# Fitting a nanobody to the strands and loops of IntS

A surface that mixes charged side chains with prolines and small residues poses an awkward chemical problem. A binder must cover the nonpolar patches while giving every polar group it buries a partner to replace water. The prophage integrase IntS offered such a site, built from short strands and loops, and the binder here was a nanobody.

Target sequence (possibly a single domain of IntS): MALSDTAIRNAKPQTKQYKLFDGGGLFLIVRPTGAKLWRLKYRFGGKELQLSIGTYPETTLKEARERREDARRTMDAGADPSVERKKVAAAAVLAAGSTFSVIAEE

Starting nanobody: EVQLVESGGGLVQPGGSLRLSCAASGYGFSKYDFGWYRQAPGKGREFVAAILSSGSTNYADSVKGRFTISRDNSKNTVYLQMNSLRAEDTAVYYCAAGSEDDPDTTYWGQGTQVTVSS

Backbone model:
């Protein structure tokens, strides 16, 4: 059964961490400290892998589901979502550096 | 890795107050999330309160309004202020810590005894 925001908000910590499943490989880890961590379990290249998706409530249920679908599309295109995330981050850093260089020449 | 040392437990009368401390060793205290648990004789360890690195707090229903969790990042210490204590609050109180950087590991202290008795 898919998660609801109410179920997530009301989940209380226990001495051992436990998982709440939304389906499609998306789950939320409830930590003994009360932290609620989104994870996506997926298969790529014959291996079972996990992707960190964010932390509830900063990453909402809706956003977590969107990130699951984004990862699905990346895999359908033949790429590992974890690798693609690194490429996007590296490109953003490079673009910022180029912008600063242009400004400084003035 | 972090080490946790609880203190401040003792014997107190019903209606009294105690403040527990959880001193955490190591760099990076501000990134850790913390919780307090308690275990009464013959019972399982149960959740009491938590404070996340964001400052967000959560309480068990049985202590809400009586207990306050707080943190002091400059002293690497988490506190549990316990007011209006009842006999039911008698337990060993444990501090727990974890971080997003090591999501499979939870660190536990040794515990401190709180006894509420007339």
């Amino acid at each position: 059964m898919a998660l609801s925001d109410t179920a997530i908000r009301n989940a209380k910590p226990q001495t051992k961490q436990y998982k709440l499943f939304d389906g499609g490989g998306l789950f939320l880890i409830v930590r003994p400290t009360g932290a609620k961590l989104w994870r996506l379990k997926y298969r790529f290249g014959g291996k079972e892998l996990q992707l960190s998706i964010g932390t509830y409530p900063e990453t909402t249920l809706k956003e977590a589901r969107e990130r699951r679908e984004d990862a699905r599309r990346t895999m359908d295109a033949g790429a590992d979502p974890s690798v693609e995330r690194k490429k996007v981050a590296a490109a953003a850093v490079l673009a910022a550096g180029s912008t600063f260089s242009v400004i400084a020449e003035e | 890795e972090v080490q946790l040392v609880e203190s401040g437990g003792g014997l107190v009368q019903p209606g009294g107050s105690l403040r527990l401390s959880c001193a955490a060793s190591g760099y990076g205290f501000s990134k850790y999330d913390f919780g307090w648990y308690r275990q009464a004789p013959g019972k399982g360890r149960e959740f009491v309160a938590a404070i996340l690195s964001s400052g967000s707090t959560n309480y068990a229903d049985s202590v809400k309004g009586r207990f306050t969790i707080s943190r002091d990042n400059s002293k690497n210490t988490v506190y549990l202020q316990m007011n209006s204590l009842r006999a039911e609050d008698t337990a060993v109180y444990y501090c727990a810590a974890g971080s997003e950087d090591d999501p499979d590991t939870t660190y536990w202290g040794q515990g401190t005894q709180v006894t509420v008795s007339s």

All structures and binding outcomes here are computed predictions, and none came from an assay. Residues are numbered sequentially along each chain, without an antibody numbering scheme.

At the start, the nanobody used both its framework and its three binding loops, CDR1 to CDR3. Framework residue Tyr37 hydrogen-bonded to the backbone of the target's Gln14 and Pro32, while CDR3 bonded to the target's Arg31 and Thr55. A script chose the replacements, applying each set to the best sequence so far, the working design.

## Phe34Ile

Phe34, in CDR1, only grazed the target's Thr33. With isoleucine there, computed binding stayed about level. The contact remained marginal, suggesting that the aromatic ring had contributed little. The replacement was not kept.

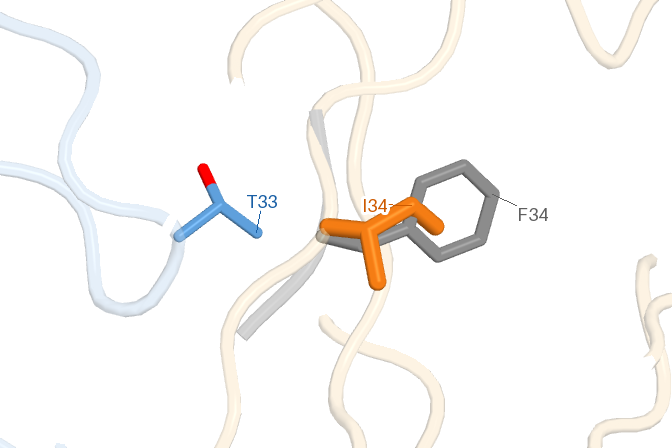
Phe34Ile near the target's Thr33, with the old side chain in gray, the new one in orange and target residues in blue. These views use one predicted model apiece and draw its polar contacts as dashes; the text counts only contacts that most of the models share.

## Asp33Phe

Next door, the binder's Asp33 rested against the target's Thr33. The phenylalanine version was far less likely to bind, by the model, and was dropped. No reliable arrangement of the two proteins emerged, perhaps because a rigid ring could not fit where the short carboxylate had sat.

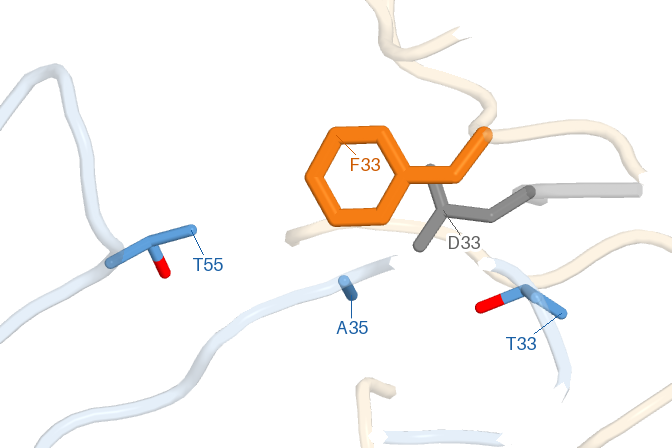
Asp33Phe beside the target's Thr33, Ala35 and Thr55.

## Asn58Ser/Tyr59His/Asp102Lys

In CDR2, Asn58 hydrogen-bonded to the target's Lys12, which Tyr59 brushed. Asp102, in CDR3, lightly touched the target's Arg31. Replacing all three left predicted binding essentially unchanged, and the working design stayed. Ser58 and His59 made no lasting contact, while Lys102 still grazed Arg31. The bond to Lys12 was apparently dispensable.

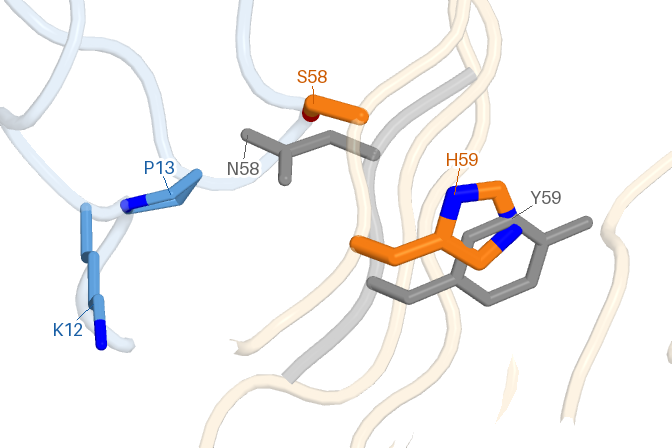
Asn58Ser and Tyr59His near the target's Lys12 and Pro13.

## Pro103Val

Pro103, in CDR3, made a backbone hydrogen bond to Arg31, a strand residue of the target. The valine design was predicted to bind more tightly and became the working design. Val103 kept that bond and also nestled against Arg31. Arginine has a hydrocarbon stem beneath its charged tip, so a small branched side chain plausibly added useful nonpolar contact.

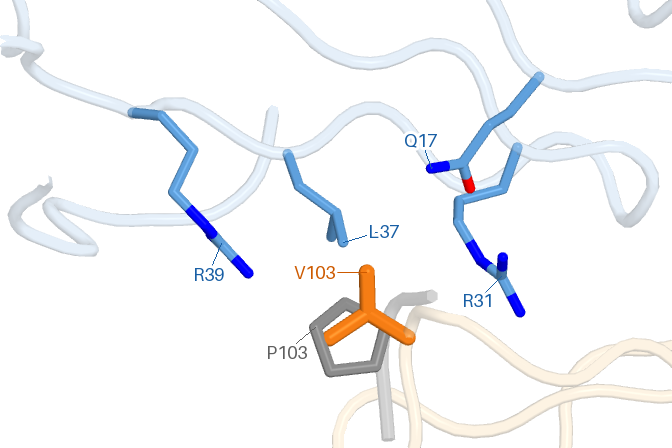
Pro103Val with the target's Gln17, Arg31, Leu37 and Arg39.

## Phe34Ile/Ser53Lys/Ser99Thr

Phe34 skimmed the target's Thr33, Ser53 in CDR2 had no consistent partner, and Ser99 in CDR3 just reached the target's Arg31. Computed binding went up, and all three replacements were carried forward.

The new side chains touched no more than the old ones. Elsewhere, Val103 gained a backbone hydrogen bond to the target's Gln17, and Asp33 lost its close contact with the target's Thr33. The loops may have settled differently, but no single replacement could be credited.

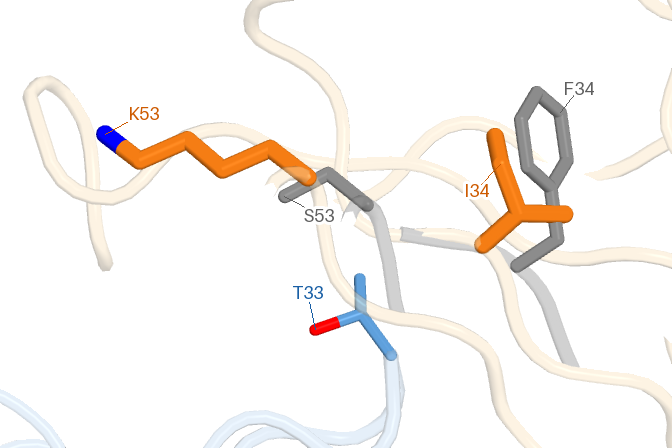
Phe34Ile and Ser53Lys, shown with the target's Thr33.

## Asp33Pro/Gly35Asp/Ala50Lys

Asp33 now lay against the target's Ala35. Gly35 in CDR1 grazed the target's Thr33, as did Ala50 in CDR2, which also brushed the target's Gly34. This design was expected to be a much weaker binder and was set aside. The model could not place it with confidence. Burying new charges beside the target's loop, or constraining CDR1 with proline, could each have been costly.

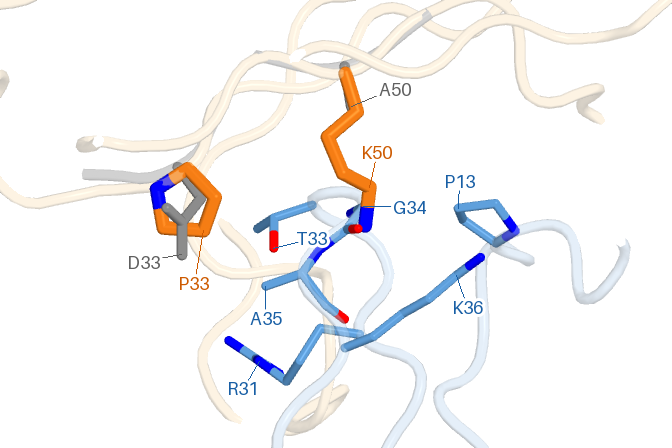
Asp33Pro and Ala50Lys, laid onto the earlier design's pose, around the target's Thr33, Gly34 and Ala35.

## Ala97Ser/Thr105Glu/Thr106Tyr

Within CDR3, Ala97 lightly touched the target's Thr33, Thr105 bonded through its backbone to the target's Arg31, and Thr106 leaned on the target's Pro32. Computed binding fell sharply, so none of the replacements was kept. All three contacts survived, leaving the drop unexplained.

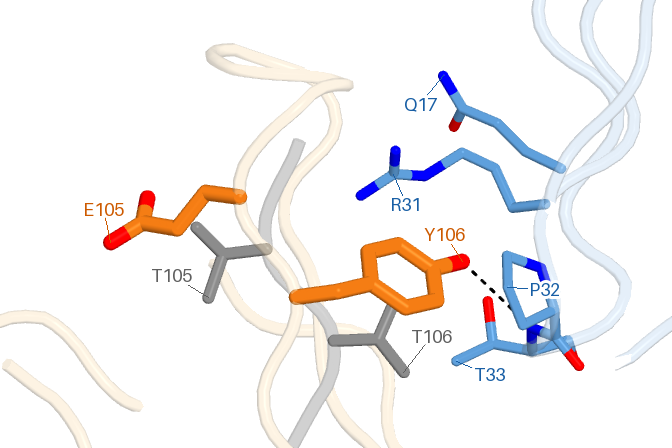
Thr105Glu and Thr106Tyr near the target's Gln17, Arg31, Pro32 and Thr33.

## Leu52Val/Ala96Gly/Glu100Lys

Leu52, in CDR2, covered the target's Ala35, and Ala96 skimmed its Thr33. Glu100, in CDR3, lay against the target's Leu37, hydrogen-bonded to its Thr55 and made a backbone bond to its Arg39. The resulting design was predicted to bind far more weakly and was discarded.

Val52 contacted the target's Gly34 and Ala35, and Gly96 still grazed Thr33. Lys100 retained Leu37 but lost both hydrogen bonds. Val103 also lost the target's Gln17, and framework Trp108 its Thr15. New contacts from Asp33 and Asn58 apparently did not compensate. The charge reversal was a plausible contributor, since lysine cannot accept hydrogen bonds as a carboxylate does.

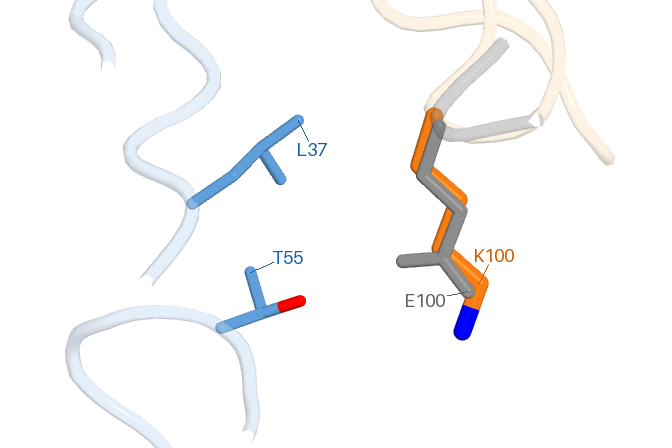
Glu100Lys beside the target's Leu37 and Thr55.

## Ile34Glu/Ser54Asn/Glu100Tyr

Ile34 brushed the target's Thr33, Ser54 in CDR2 hydrogen-bonded to its Glu58, and Glu100 held its Leu37, Arg39 and Thr55. By the model, binding became much less likely, and the working design stood. Glu34 and Asn54 preserved their predecessors' contacts, but Tyr100 had no stable partner. That loss may have mattered, as might a charge at position 34, which probably faces the nanobody's core.

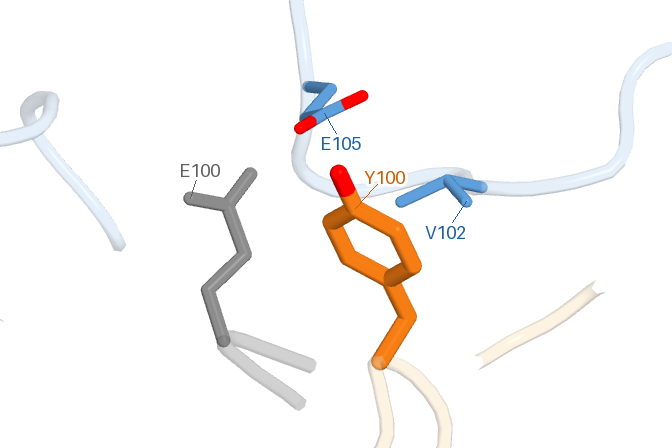
Glu100Tyr, with the old binder laid onto the new pose and the target's Val102 and Glu105 drawn.

## Ala50Phe/Ser56Asp/Tyr59Phe

In CDR2, Ala50 grazed the target's Thr33 and Gly34, Ser56 hydrogen-bonded to its Glu58, and Tyr59 made a backbone bond to its Lys12. The design was expected to bind about as well as before and was not adopted.

Phe50 pressed against the target's Pro13, Thr33 and Gly34, and Phe59 kept the backbone bond. Asp33 and framework Phe47 also gained contacts. Asp56, however, lost Glu58 and only skimmed the target's Pro57. Better packing may have been offset by placing one acid near another.

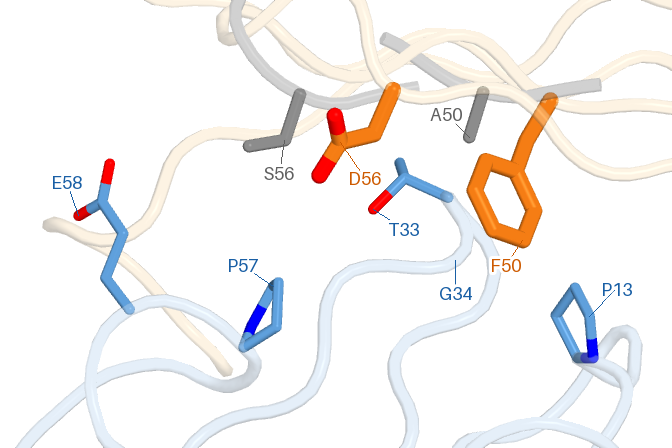
Ala50Phe and Ser56Asp with the target's Pro13, Thr33, Gly34, Pro57 and Glu58.

## Ala97Thr

Ala97 sat at the base of CDR3, just within reach of the target's Thr33. With threonine, computed binding went down, and alanine was retained. Thr97 made the same faint contact, but Val103 lost its bond to the target's Gln17. A larger side chain at the loop's base may have nudged the rest out of position.

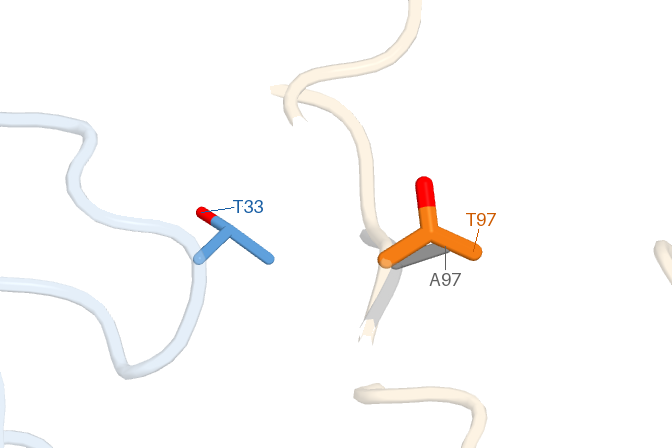
Ala97Thr near the target's Thr33.

## Asn58Pro/Glu100Lys/Asp104Asn

Asn58 now only brushed the target's Lys12, Pro13 and Lys36, and Asp104 in CDR3 its Gln17 and Arg31. Glu100 still engaged the target's Leu37, Arg39 and Thr55. This combination was predicted to bind more weakly and was left behind.

Pro58 lost touch with the target, Asn104 behaved like aspartate, and Asp33 regained the target's Thr33. Lys100 again kept only Leu37. The repeated loss of two hydrogen bonds pointed toward position 100, though it was never changed alone.

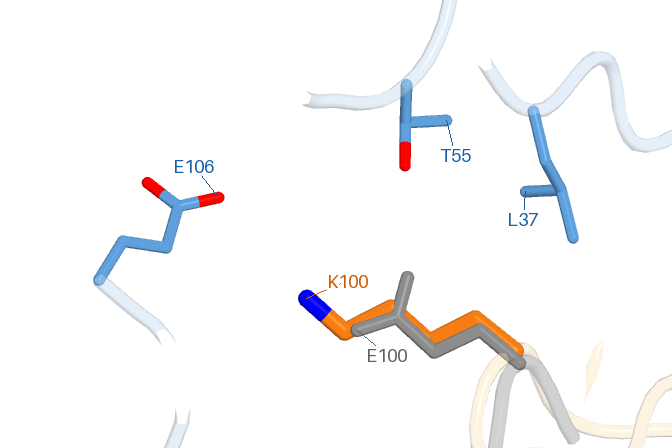
Glu100Lys with the target's Leu37, Thr55 and Glu106.

## Leu52His/Asn58Glu/Gly98Gln

Leu52 rested on the target's Ala35, and Asn58 skimmed its Lys12, Pro13 and Lys36. Gly98, in CDR3, grazed the target's Arg31 and Thr33. The model rated this design far less likely to bind, and it went no further. Its placement was too uncertain to assign contacts. Histidine may have suited the nonpolar Ala35 poorly, or glutamine may have lacked room.

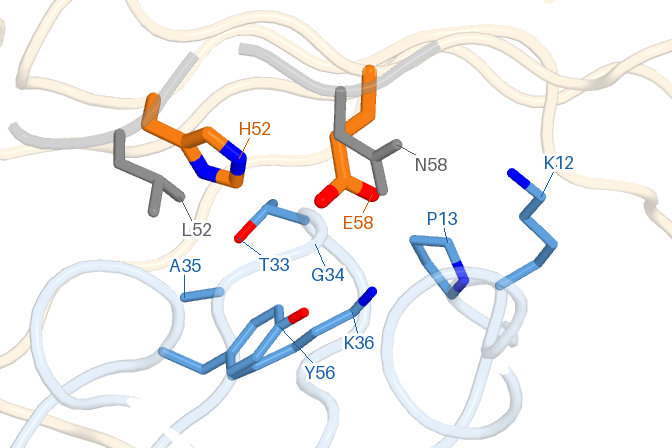
Leu52His and Asn58Glu near the target's Lys12, Pro13, Ala35 and Lys36.

## Gly35Asn/Ser56His/Ala97Leu

Gly35 and Ala97 both lightly touched the target's Thr33, while Ser56 bonded to its Glu58. Computed binding dropped steeply, and the working design was unchanged. No dependable complex was predicted. Enlarging two small residues beside the same threonine could have crowded it, in line with the result for Ala97Thr.

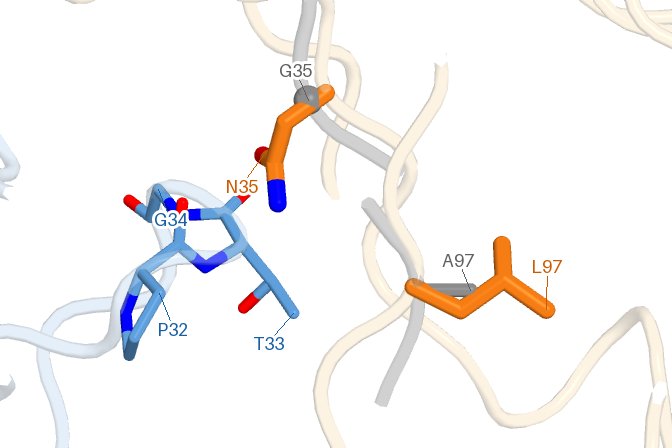
Gly35Asn and Ala97Leu, laid onto the earlier design's pose, by the target's Pro32, Thr33 and Gly34.

## Gly98Ser/Glu100Phe/Val103Glu

Gly98 lay near the target's Arg31 and Thr33, Glu100 engaged its Leu37, Arg39 and Thr55, and Val103 held its Gln17 and Arg31. The design was expected to be a far weaker binder and was not kept. It had no well-defined binding position, possibly because two of CDR3's main contact residues were swapped at once.

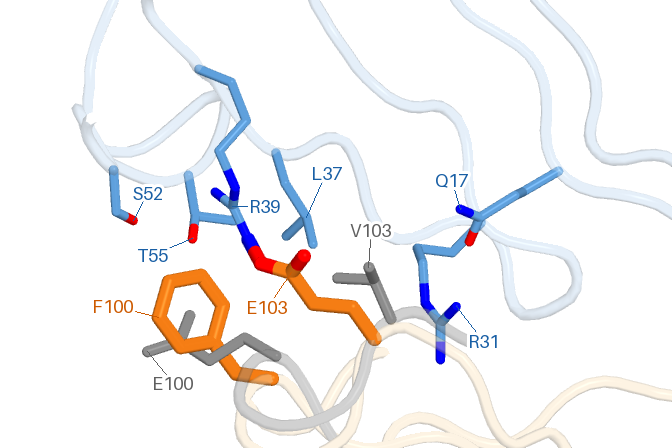
Glu100Phe and Val103Glu among the target's Gln17, Arg31, Leu37, Arg39 and Thr55.

## Asp33Tyr/Ile34Met/Tyr59His

Asp33 sat against the target's Ala35, Ile34 brushed its Thr33, and Tyr59 made a backbone bond to its Lys12. These replacements were predicted to weaken binding greatly and were dropped. The model found no convincing fit. His59 had been tolerated earlier, whereas a ring at position 33 had not, making Tyr33 the likeliest cause.

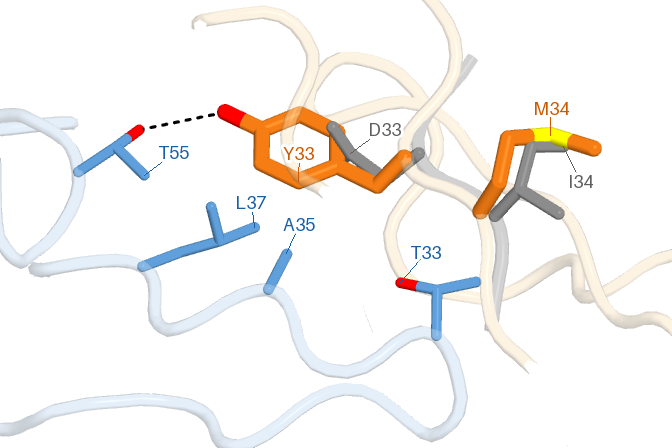
Asp33Tyr and Ile34Met near the target's Thr33, Ala35, Leu37 and Thr55.

## Lys31Thr/Ser56Tyr/Asn58Ser

Lys31, in CDR1, had no regular target contact. Ser56 hydrogen-bonded to the target's Glu58, and Asn58 grazed its Lys12, Pro13 and Lys36. The new sequence was expected to be a stronger binder and became the working design.

Thr31 and Ser58 made no lasting contacts, while Tyr56 traded the hydrogen bond for a place against the target's Pro57. Aromatic rings often stack well on proline, which offers a plausible explanation, though Tyr56 was not tested separately.

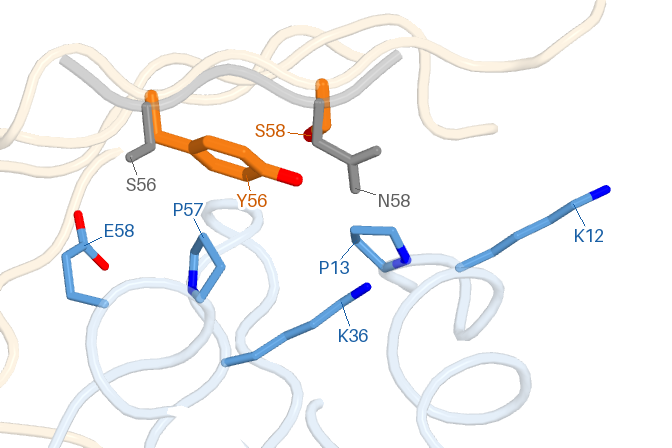
Ser56Tyr and Asn58Ser with the target's Lys12, Pro13, Lys36, Pro57 and Glu58.

## Gly98Met

Gly98 made only glancing contact with the target's Arg31 and Thr33. With methionine, computed binding went down sharply, so glycine stayed. The model could not settle on a complex. Serine and glutamine here had accompanied similar drops, suggesting that the position lacked room for a side chain or needed glycine's backbone freedom.

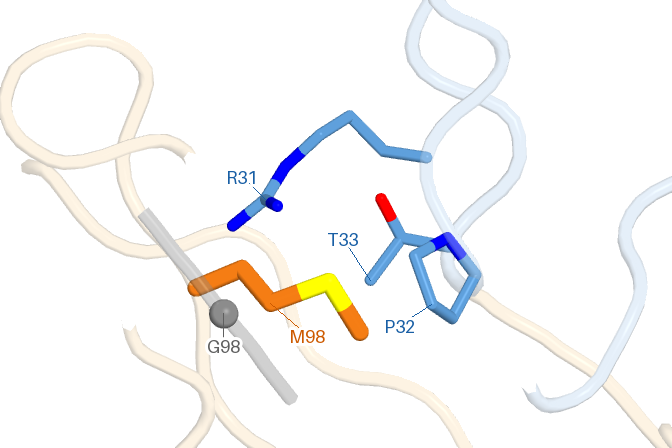
Gly98Met beside the target's Arg31, Pro32 and Thr33.

## The resulting nanobody

The best design overall carried Lys31Thr/Phe34Ile/Ser53Lys/Ser56Tyr/Asn58Ser/Ser99Thr/Pro103Val. It was predicted to bind far more tightly than the starting nanobody, with a confidently modelled interface.

Final sequence: EVQLVESGGGLVQPGGSLRLSCAASGYGFSTYDIGWYRQAPGKGREFVAAILKSGYTSYADSVKGRFTISRDNSKNTVYLQMNSLRAEDTAVYYCAAGTEDDVDTTYWGQGTQVTVSS

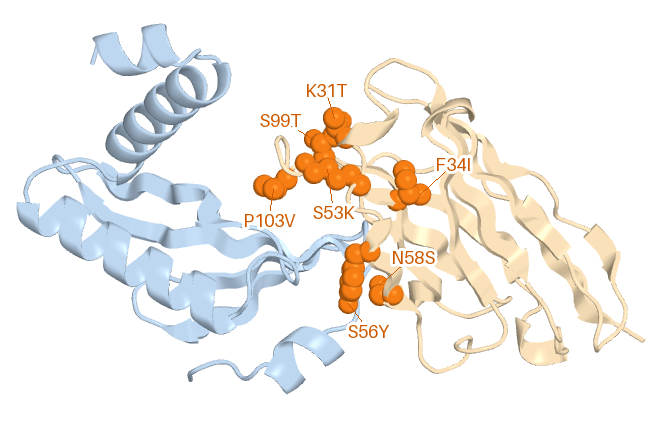
The whole final complex, with the target in pale blue, the binder in pale orange and side chains that differ from the start as orange spheres.

## What IntS wants from a binder

The predictions favored a CDR3 fitted closely around the target's Arg31. Val103 supplied a small nonpolar side chain, the backbones of Val103 and Thr105 supplied hydrogen bonds, and Thr106 bonded to Arg31 while covering the target's Pro32. They also favored glutamate at position 100, reaching the target's Leu37, Arg39 and Thr55. Every design with lysine or an aromatic residue there had lower computed binding, though each carried other replacements.

Around this center, the favored design placed Asp33 and the nonpolar Leu52 against the target's Ala35, and the aromatic Tyr56 against its Pro57. Framework residues Tyr37, Arg45, Phe47 and Trp108 covered the target's loop from Pro13 to Thr15, but were never varied. Binder position 58 appeared not to need a target contact.

The predictions disfavored aromatic rings at binder position 33 and anything larger than Ala97 or Gly98, and probably Gly35 as well. Those three small residues hardly touched the target's Thr33, yet keeping them small seemed to let the rest of the interface fit.